# Refining a nanobody against a dehydratase reactivation factor

The target is the small subunit of propanediol dehydratase reactivation factor. Its site combines a helix bearing leucines and charged side chains, a neighboring strand with accessible backbone, and nearby loops.

Target sequence: MSLTEMTRPAILLLADTAAKQSGWRQLLLGMEEEGIPFVINDMDQQAMPLADRAHLAASVSPLSVGIAVGTEDIAVHDPHLPAHQPLFVLTRYPSRPAEEIRRLGCNAARLVKGLPFK

Starting nanobody: QVQLVESGGGLVQAGDSLRVSCAGSGFFDDILAMGWFRQAPGKEREFVASIFLEERIKYADSVRGRFTISRDNAESMMYLQMNSLKPEDTAVYYCAASRPVYSGFKEESDYEYWGQGTQVTVSS

Folding the sequences together gives this model.
Amino acid sequence: MSLTEMTRPAILLLADTAAKQSGWRQLLLGMEEEGIPFVINDMDQQAMPLADRAHLAASVSPLSVGIAVGTEDIAVHDPHLPAHQPLFVLTRYPSRPAEEIRRLGCNAARLVKGLPFK
Amino acid sequence: QVQLVESGGGLVQAGDSLRVSCAGSGFFDDILAMGWFRQAPGKEREFVASIFLEERIKYADSVRGRFTISRDNAESMMYLQMNSLKPEDTAVYYCAASRPVYSGFKEESDYEYWGQGTQVTVSS
């Protein structure tokens, strides 16, 4: 799926291909639990900083929330913030409990819904 | 590009068990959600079960407790174990798969790829 062709309401995730086997997919369970749809694009964009990738995803997403998943960190972003200042960053996620990763997904969905974060 | 082929259907007696399988081929490696649907003669196709990332499993009320969905990513297979079968379970069973996730996986529109179906007939 091309980024420019995204027309359905969904959070957009840009996941590095090197990250696709890691525990980051707990994030998806968090968003599904909160009932907010998402789309994953696994195109490699490692030349762009993680925060900027998340900002790009947020700017394309019809729900105005974007997520970038790198090999070590996850960033969640909003198109109205400066590109280098993501709303959330989870550093060193491969070493964190699955619950922390899942909660980040819940909070990305709650950003869409306007609900208090967990 | 992703192809799904169901197998394992057949004729069984009420109360029997049967396992149907779904074999995936092509670029199967990024499929995140899979499900089973069924269509009885003269009825609309209905949701049976879904599995997302091997952790989020959902069942239709009519099959909960009797059917078990599972997935083997190493073999590119999905299974539906059907126990305590009833004549009302008679239907063509379809497997479905999707890479993007748009909802709770209970609707046909949640899935991009579909198999051709396998007939399950339960006689009393």
């Amino acid at each position: 799926m091309s980024l420019t062709e995204m027309t359905r309401p969904a959070i957009l995730l840009l996941a590095d291909t090197a990250a696709k086997q890691s525990g980051w997919r707990q994030l998806l369970l968090g968003m599904e639990e909160e009932g907010i749809p998402f789309v994953i694009n696994d195109m490699d964009q490692q030349a762009m900083p993680l925060a900027d990738r998340a900002h790009l995803a947020a700017s394309v997403s019809p729900l105005s929330v974007g997520i970038a998943v790198g090999t070590e960190d996850i960033a969640v972003h909003d198109p109205h913030l400066p590109a280098h200042q993501p709303l959330f960053v989870l550093t060193r996620y491969p070493s964190r409990p699955a619950e922390e990763i899942r909660r980040l997904g819940c909070n990305a969905a709650r950003l869409v819904k306007g609900l208090p974060f967990k | 590009q992703v192809q799904l082929v169901e197998s394992g259907g057949g004729l069984v007696q009420a109360g029997d068990s049967l396992r149907v399988s779904c074999a995936g081929s092509g670029f199967f490696d990024d499929i995140l959600a899979m499900g089973w649907f069924r269509q009885a003669p003269g009825k609309e196709r209905e949701f049976v079960a879904s599995i997302f990332l091997e952790e989020r499993i959902k069942y239709a009320d009519s099959v909960r407790g009797r059917f078990t969905i599972s997935r083997d990513n190493a073999e590119s297979m999905m299974y539906l174990q059907m126990n305590s079968l009833k004549p009302e379970d008679t239907a063509v069973y379809y497997c479905a798969a999707s890479r993007p996730v748009y909802s709770g996986f209970k609707e046909e529109s949640d899935y991009e790829y579909w198999g051709q179906g396998t007939q399950v007939t339960v006689s009393s």

Every structure and binding outcome here is computed, and nothing is measured. Numbering runs sequentially along each chain, without an antibody scheme.

At the start, the binder's CDR2 loop covers target helix residues L28, L29 and E32, while CDR3 lies along target strand residues F38 and V39. Each variant adds swaps to the current lead, the best design so far.

## 1. D29N/E55D/S109D

D29N/E55D/S109D seems to diminish predicted affinity. In the lead, binder E55 rests on target L29 and forms a salt bridge with R102, while binder D29 and S109 contribute little contact. The variant has no reliable pose and is dropped. The shorter aspartate may reach the arginine less easily.

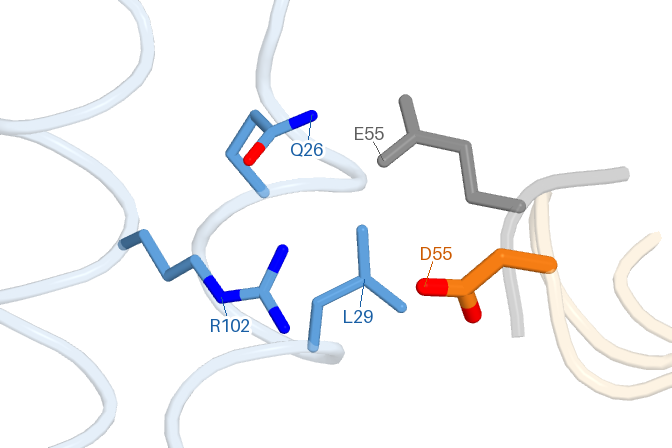
E55D near target Q26, L29 and R102, with the old side chain gray, the new one orange and the target's residues blue. Dashes in these pictures mark polar contacts in a single prediction; a bond that most other predictions lack is treated as absent in the text.

## 2. R56Y/F105G

My guess from the prediction is that R56Y/F105G weakens binding. Binder R56 lies against target L29, E32 and E33, pairing its charge with E32, which binder F105 grazes. Tyrosine cannot form that salt bridge, and glycine may loosen CDR3, but the variant's placement is too uncertain to show what happens. The lead stays.

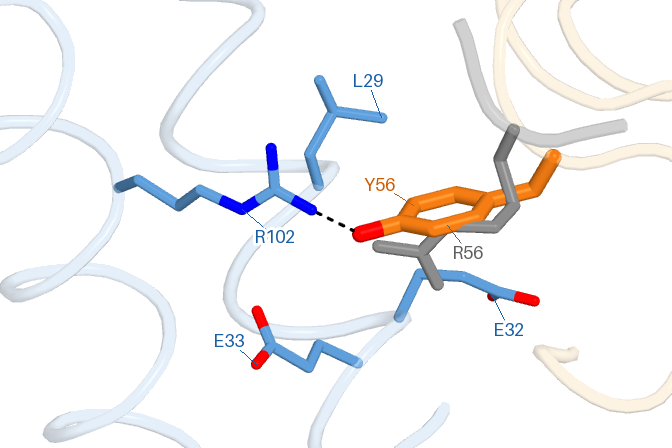
R56Y beside target L29, E32, E33 and R102.

## 3. E55S/K58V/Y102D

Predicted binding verdict for E55S/K58V/Y102D: worsened. Binder E55 and K58 form salt bridges with target R102 and E32 respectively, and binder Y102 leans on target R8 and V39. Removing those charges and the ring together could explain why no dependable pose emerges. None of the swaps is kept.

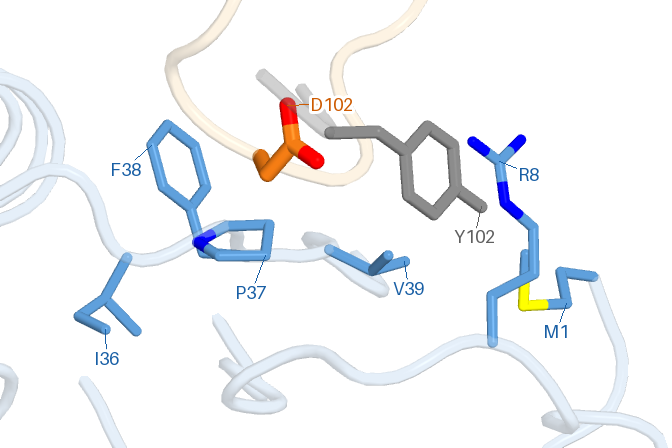
Y102D, overlaid on the earlier design's pose, near target R8, P37 and V39.

## 4. L53Q/E55D

As for L53Q/E55D, the binder is expected to end up binding worse. Binder L53 nestles against target R25, L28 and L29, a largely greasy surface that probably suits glutamine less well. E55D again shortens the partner of target R102. The variant cannot be placed with confidence, and the starting design remains the lead.

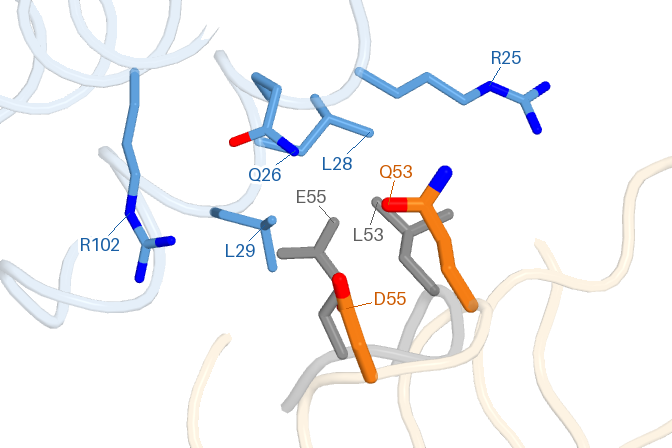
L53Q/E55D, overlaid on the earlier design's pose, near target R25, L28, L29 and R102.

## 5. D30E/P100N/S103G

Following D30E/P100N/S103G, modelled binding is greatly enhanced. Binder N100 keeps proline's contact with target V39 and adds a hydrogen bond to the backbone of I40. Binder position 30 loses its salt bridge to target K20 and stays near the like-charged D42, while G103 gives up a faint touch on target P37. Elsewhere, binder L32 now meets target L28.

The new hydrogen bond is a plausible cause, since proline has no donor to offer, although no swap is tested alone. This variant becomes the current lead.

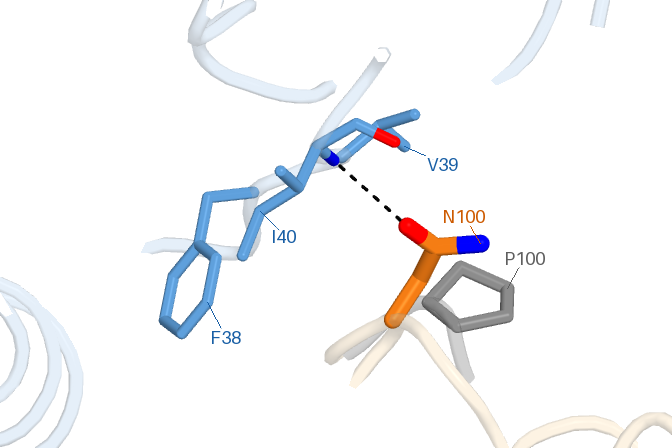
P100N alongside target F38, V39 and I40.

## 6. D29G/F105D

D29G/F105D seems to diminish computed affinity sharply. Binder D29 only brushes target R25, but in the current lead F105 rests on target E32. Aspartate there would set one acid against another, a possible reason the variant finds no clear pose. It is discarded.

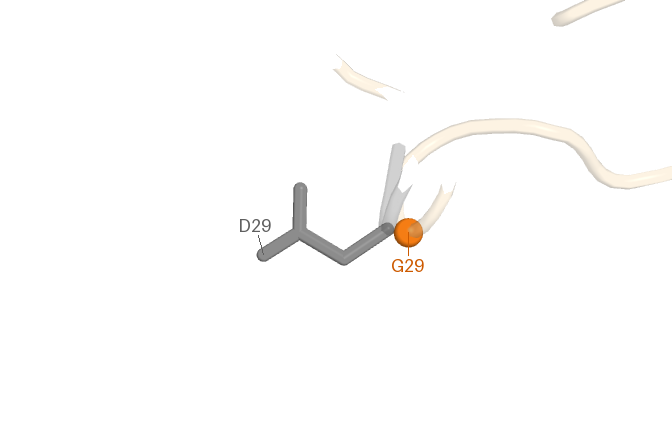
D29G, with no target residue close enough to be drawn.

## 7. F52L/N100Y/S109D

My guess is that F52L/N100Y/S109D greatly weakens binding, as modelled. Binder F52 sits among target L28, L29, E32 and F38, a space that leucine may underfill. Tyrosine removes binder N100's amide, and S109D puts a charge where the binder's backbone bonds to target R8. No trustworthy pose separates these effects, and the lead stands.

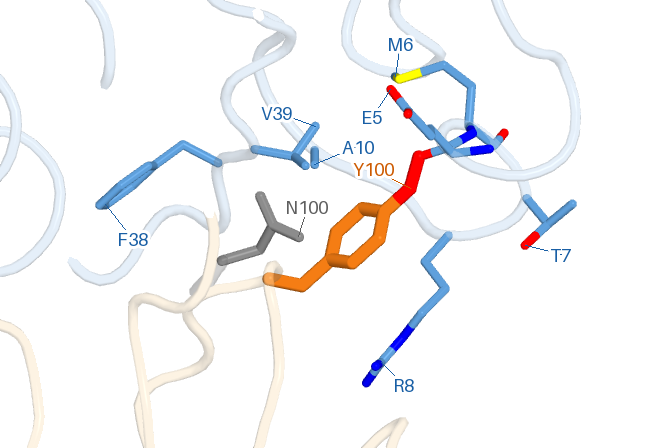
N100Y near target R8, A10, F38 and V39.

## 8. L32F/E107R

As for L32F/E107R, the binder ends up binding better in the prediction. Where binder L32 touches only target L28, phenylalanine spans R25, L28 and I40, bridging helix and strand. Binder R99 also gains contact with target I40 and a salt bridge to D42. Binder position 107 makes no lasting contact either way, so the larger ring is the likelier, though unproven, cause. Both swaps enter the lead.

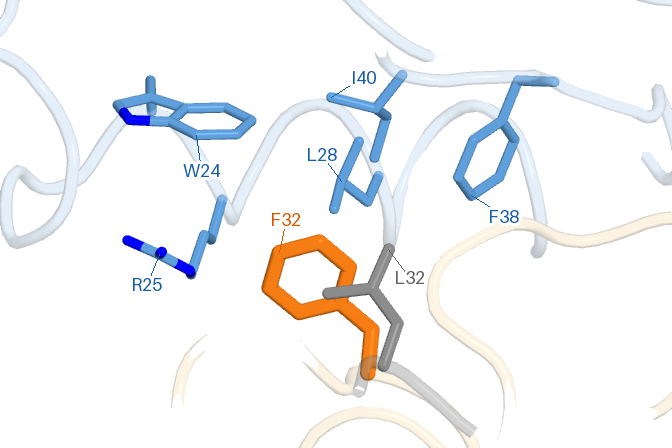
L32F among target W24, R25, L28, F38 and I40.

## 9. I31L/R99K

Following I31L/R99K, predicted binding is essentially unaltered. Binder position 31 stays off the interface with either side chain. Binder K99 still lies on target I40 but lacks arginine's salt bridge to D42, suggesting that this charge pair matters little. The current lead is retained.

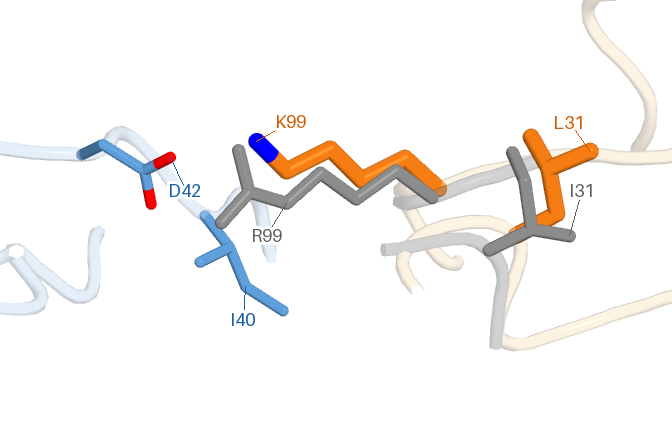
R99K and I31L, shown with target I40 and D42.

## 10. R99K/V101F/G104R

R99K/V101F/G104R seems to diminish modelled affinity severely. Binder F101 keeps valine's packing and backbone hydrogen bond with target F38 and spreads onto E32, G35, I36 and P37. Binder K99 trades the salt bridge with target D42 for a hydrogen bond to I40's backbone, and binder F105 leaves target E32.

These contacts hardly explain so large a loss. Binder position 104 has no stable contact before or after, but its glycine may permit a loop shape that arginine resists. The variant is set aside.

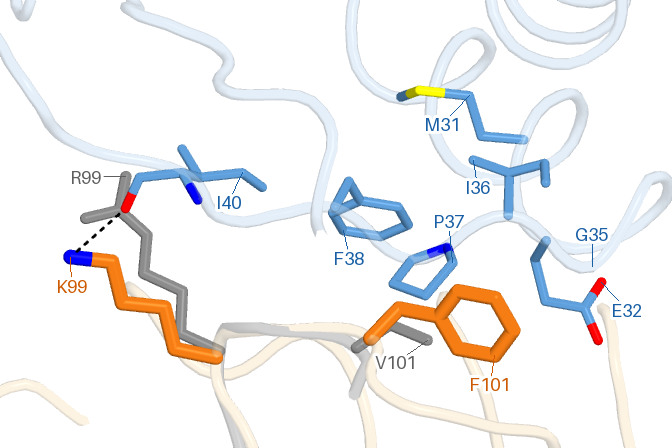
V101F and R99K near target E32, G35, I36, P37, F38 and I40.

## 11. E30D/N100I/Y102L

My guess from the computation is that E30D/N100I/Y102L weakens binding considerably. Isoleucine's side chain cannot hydrogen-bond to target I40, leucine replaces the ring lying on target R8, and binder position 30, near target D42 in the lead, stays acidic. With no convincing pose, the blame cannot be apportioned. The lead is unchanged.

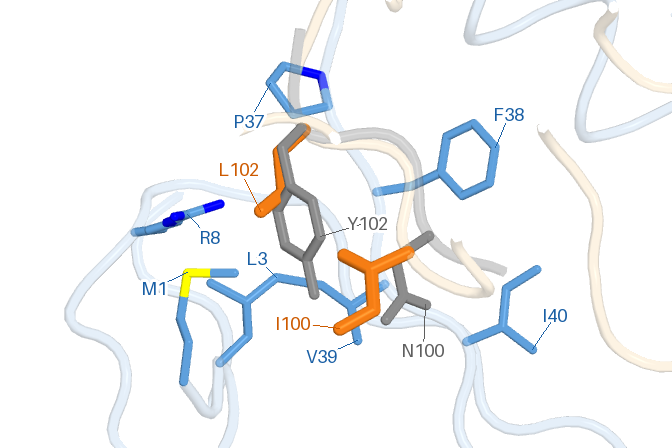
Y102L and N100I near target R8, P37, V39 and I40.

## 12. F32D/N100I/F105R

Computed binding verdict for F32D/N100I/F105R: much worsened. F32D puts a charge where the binder's ring covers target L28 and I40, which probably costs both packing and hydration. The binder also loses the N100 amide and the F105 ring on target E32. The variant's pose is unresolved, and nothing carries forward.

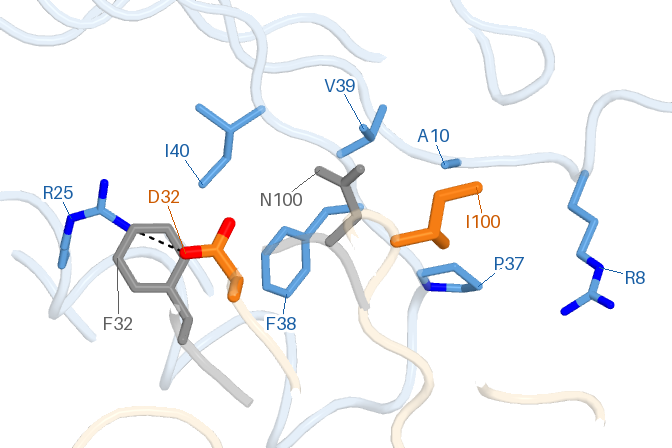
N100I and F32D near target R25, F38, V39 and I40.

## 13. D29S/E55L/V101P

As for D29S/E55L/V101P, the binder is predicted to bind far worse. Binder V101 pairs backbone to backbone with target F38, and proline, lacking an amide hydrogen, may disrupt that pairing. E55L also removes the charge facing target R102, while binder D29 is peripheral. No firm pose is available to check this reading, and the lead holds.

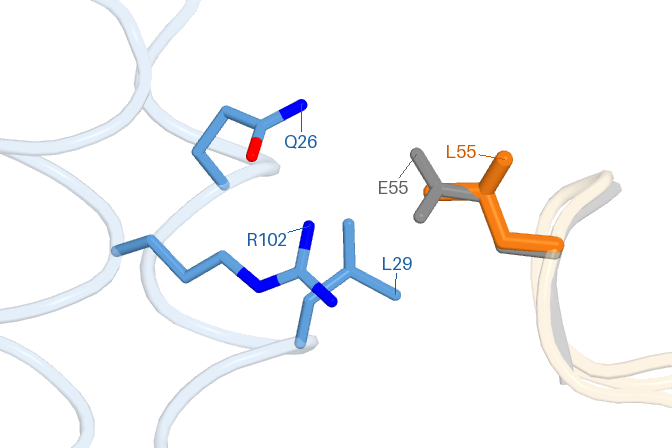
E55L, overlaid on the earlier design's pose, near target Q26, L29 and R102.

## 14. I31L/R99K/V101F

Following I31L/R99K/V101F, predicted binding is enhanced. Binder F101 preserves the backbone bond to target F38 and extends its packing across E32, G35, I36 and P37. Binder K99 here keeps both target I40 and the D42 salt bridge, while binder L31 remains uninvolved.

Variant 9 carries the other two swaps with no clear effect, so V101F makes the difference, probably through broader coverage. That also points to G104R as the likely trouble in variant 10. All three swaps join the lead.

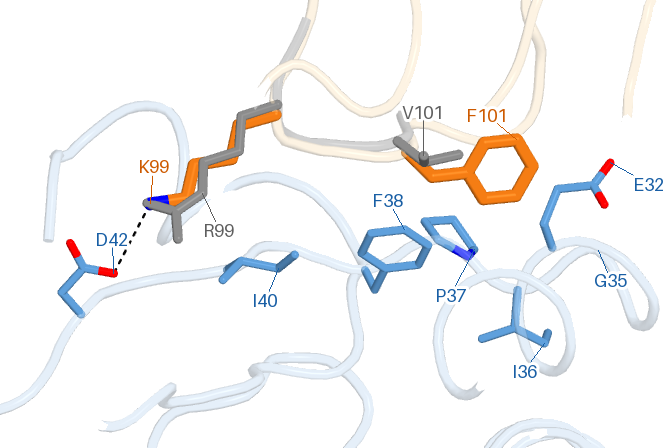
V101F and R99K with target E32, G35, I36, P37, F38, I40 and D42.

## 15. D29E/R56N/F101K

D29E/R56N/F101K seems to diminish predicted affinity steeply. Binder N56 offers target E32 only a hydrogen bond, replacing arginine's salt bridge and its packing on L29 and E32. Binder K101 reaches the same residues as phenylalanine, but a flexible, charged chain may suit that surface poorly.

Binder F32 loses target R25, and binder F105 loses target E32. New contacts apparently fail to compensate: binder E29 skims target Q21, binder E30 bonds to it, and binder E54 pairs with target R25. The variant is dropped.

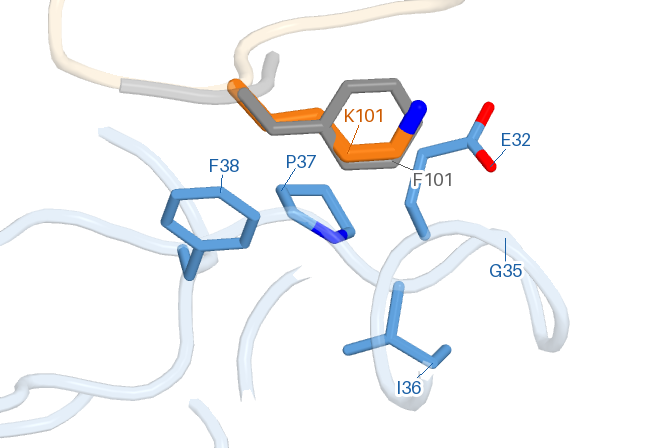
F101K against target E32, G35, I36, P37 and F38.

## The final design

Variant 14 is the overall best, with predicted binding far better than at the start. It carries D30E/I31L/L32F/R99K/P100N/V101F/S103G/E107R.

Final sequence: QVQLVESGGGLVQAGDSLRVSCAGSGFFDELFAMGWFRQAPGKEREFVASIFLEERIKYADSVRGRFTISRDNAESMMYLQMNSLKPEDTAVYYCAASKNFYGGFKRESDYEYWGQGTQVTVSS

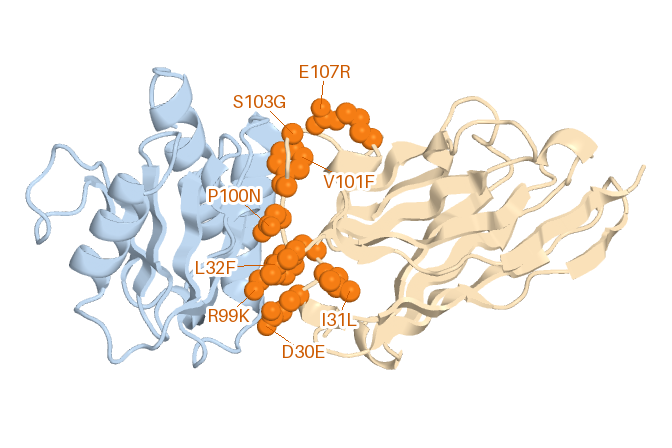
The whole final complex, target pale blue and binder pale orange, with side chains that differ from the start as orange spheres.

## What this target wants

Over the target's helix, the predictions favor hydrophobic binder residues: F32, F52 and L53 around target L28 and L29. Complementary charges border that patch, with binder E55 facing target R102 and binder R56 facing target E32.

Along the strand, they favor a hydrogen-bonding asparagine at binder position 100 for the backbone of target I40, and an aromatic at 101 that covers the target's G35–P37 loop while keeping the backbone bond to F38. Binder Y102 and F105 add rings against target R8 and E32, and either arginine or lysine serves at binder position 99.

The predictions disfavor variants that replace interface rings with charges, shorten or neutralize the CDR2 salt-bridge partners, put proline at binder position 101 or put arginine at 104. Because the swaps come in groups, most of these preferences remain inferences, with phenylalanine at 101 the best supported.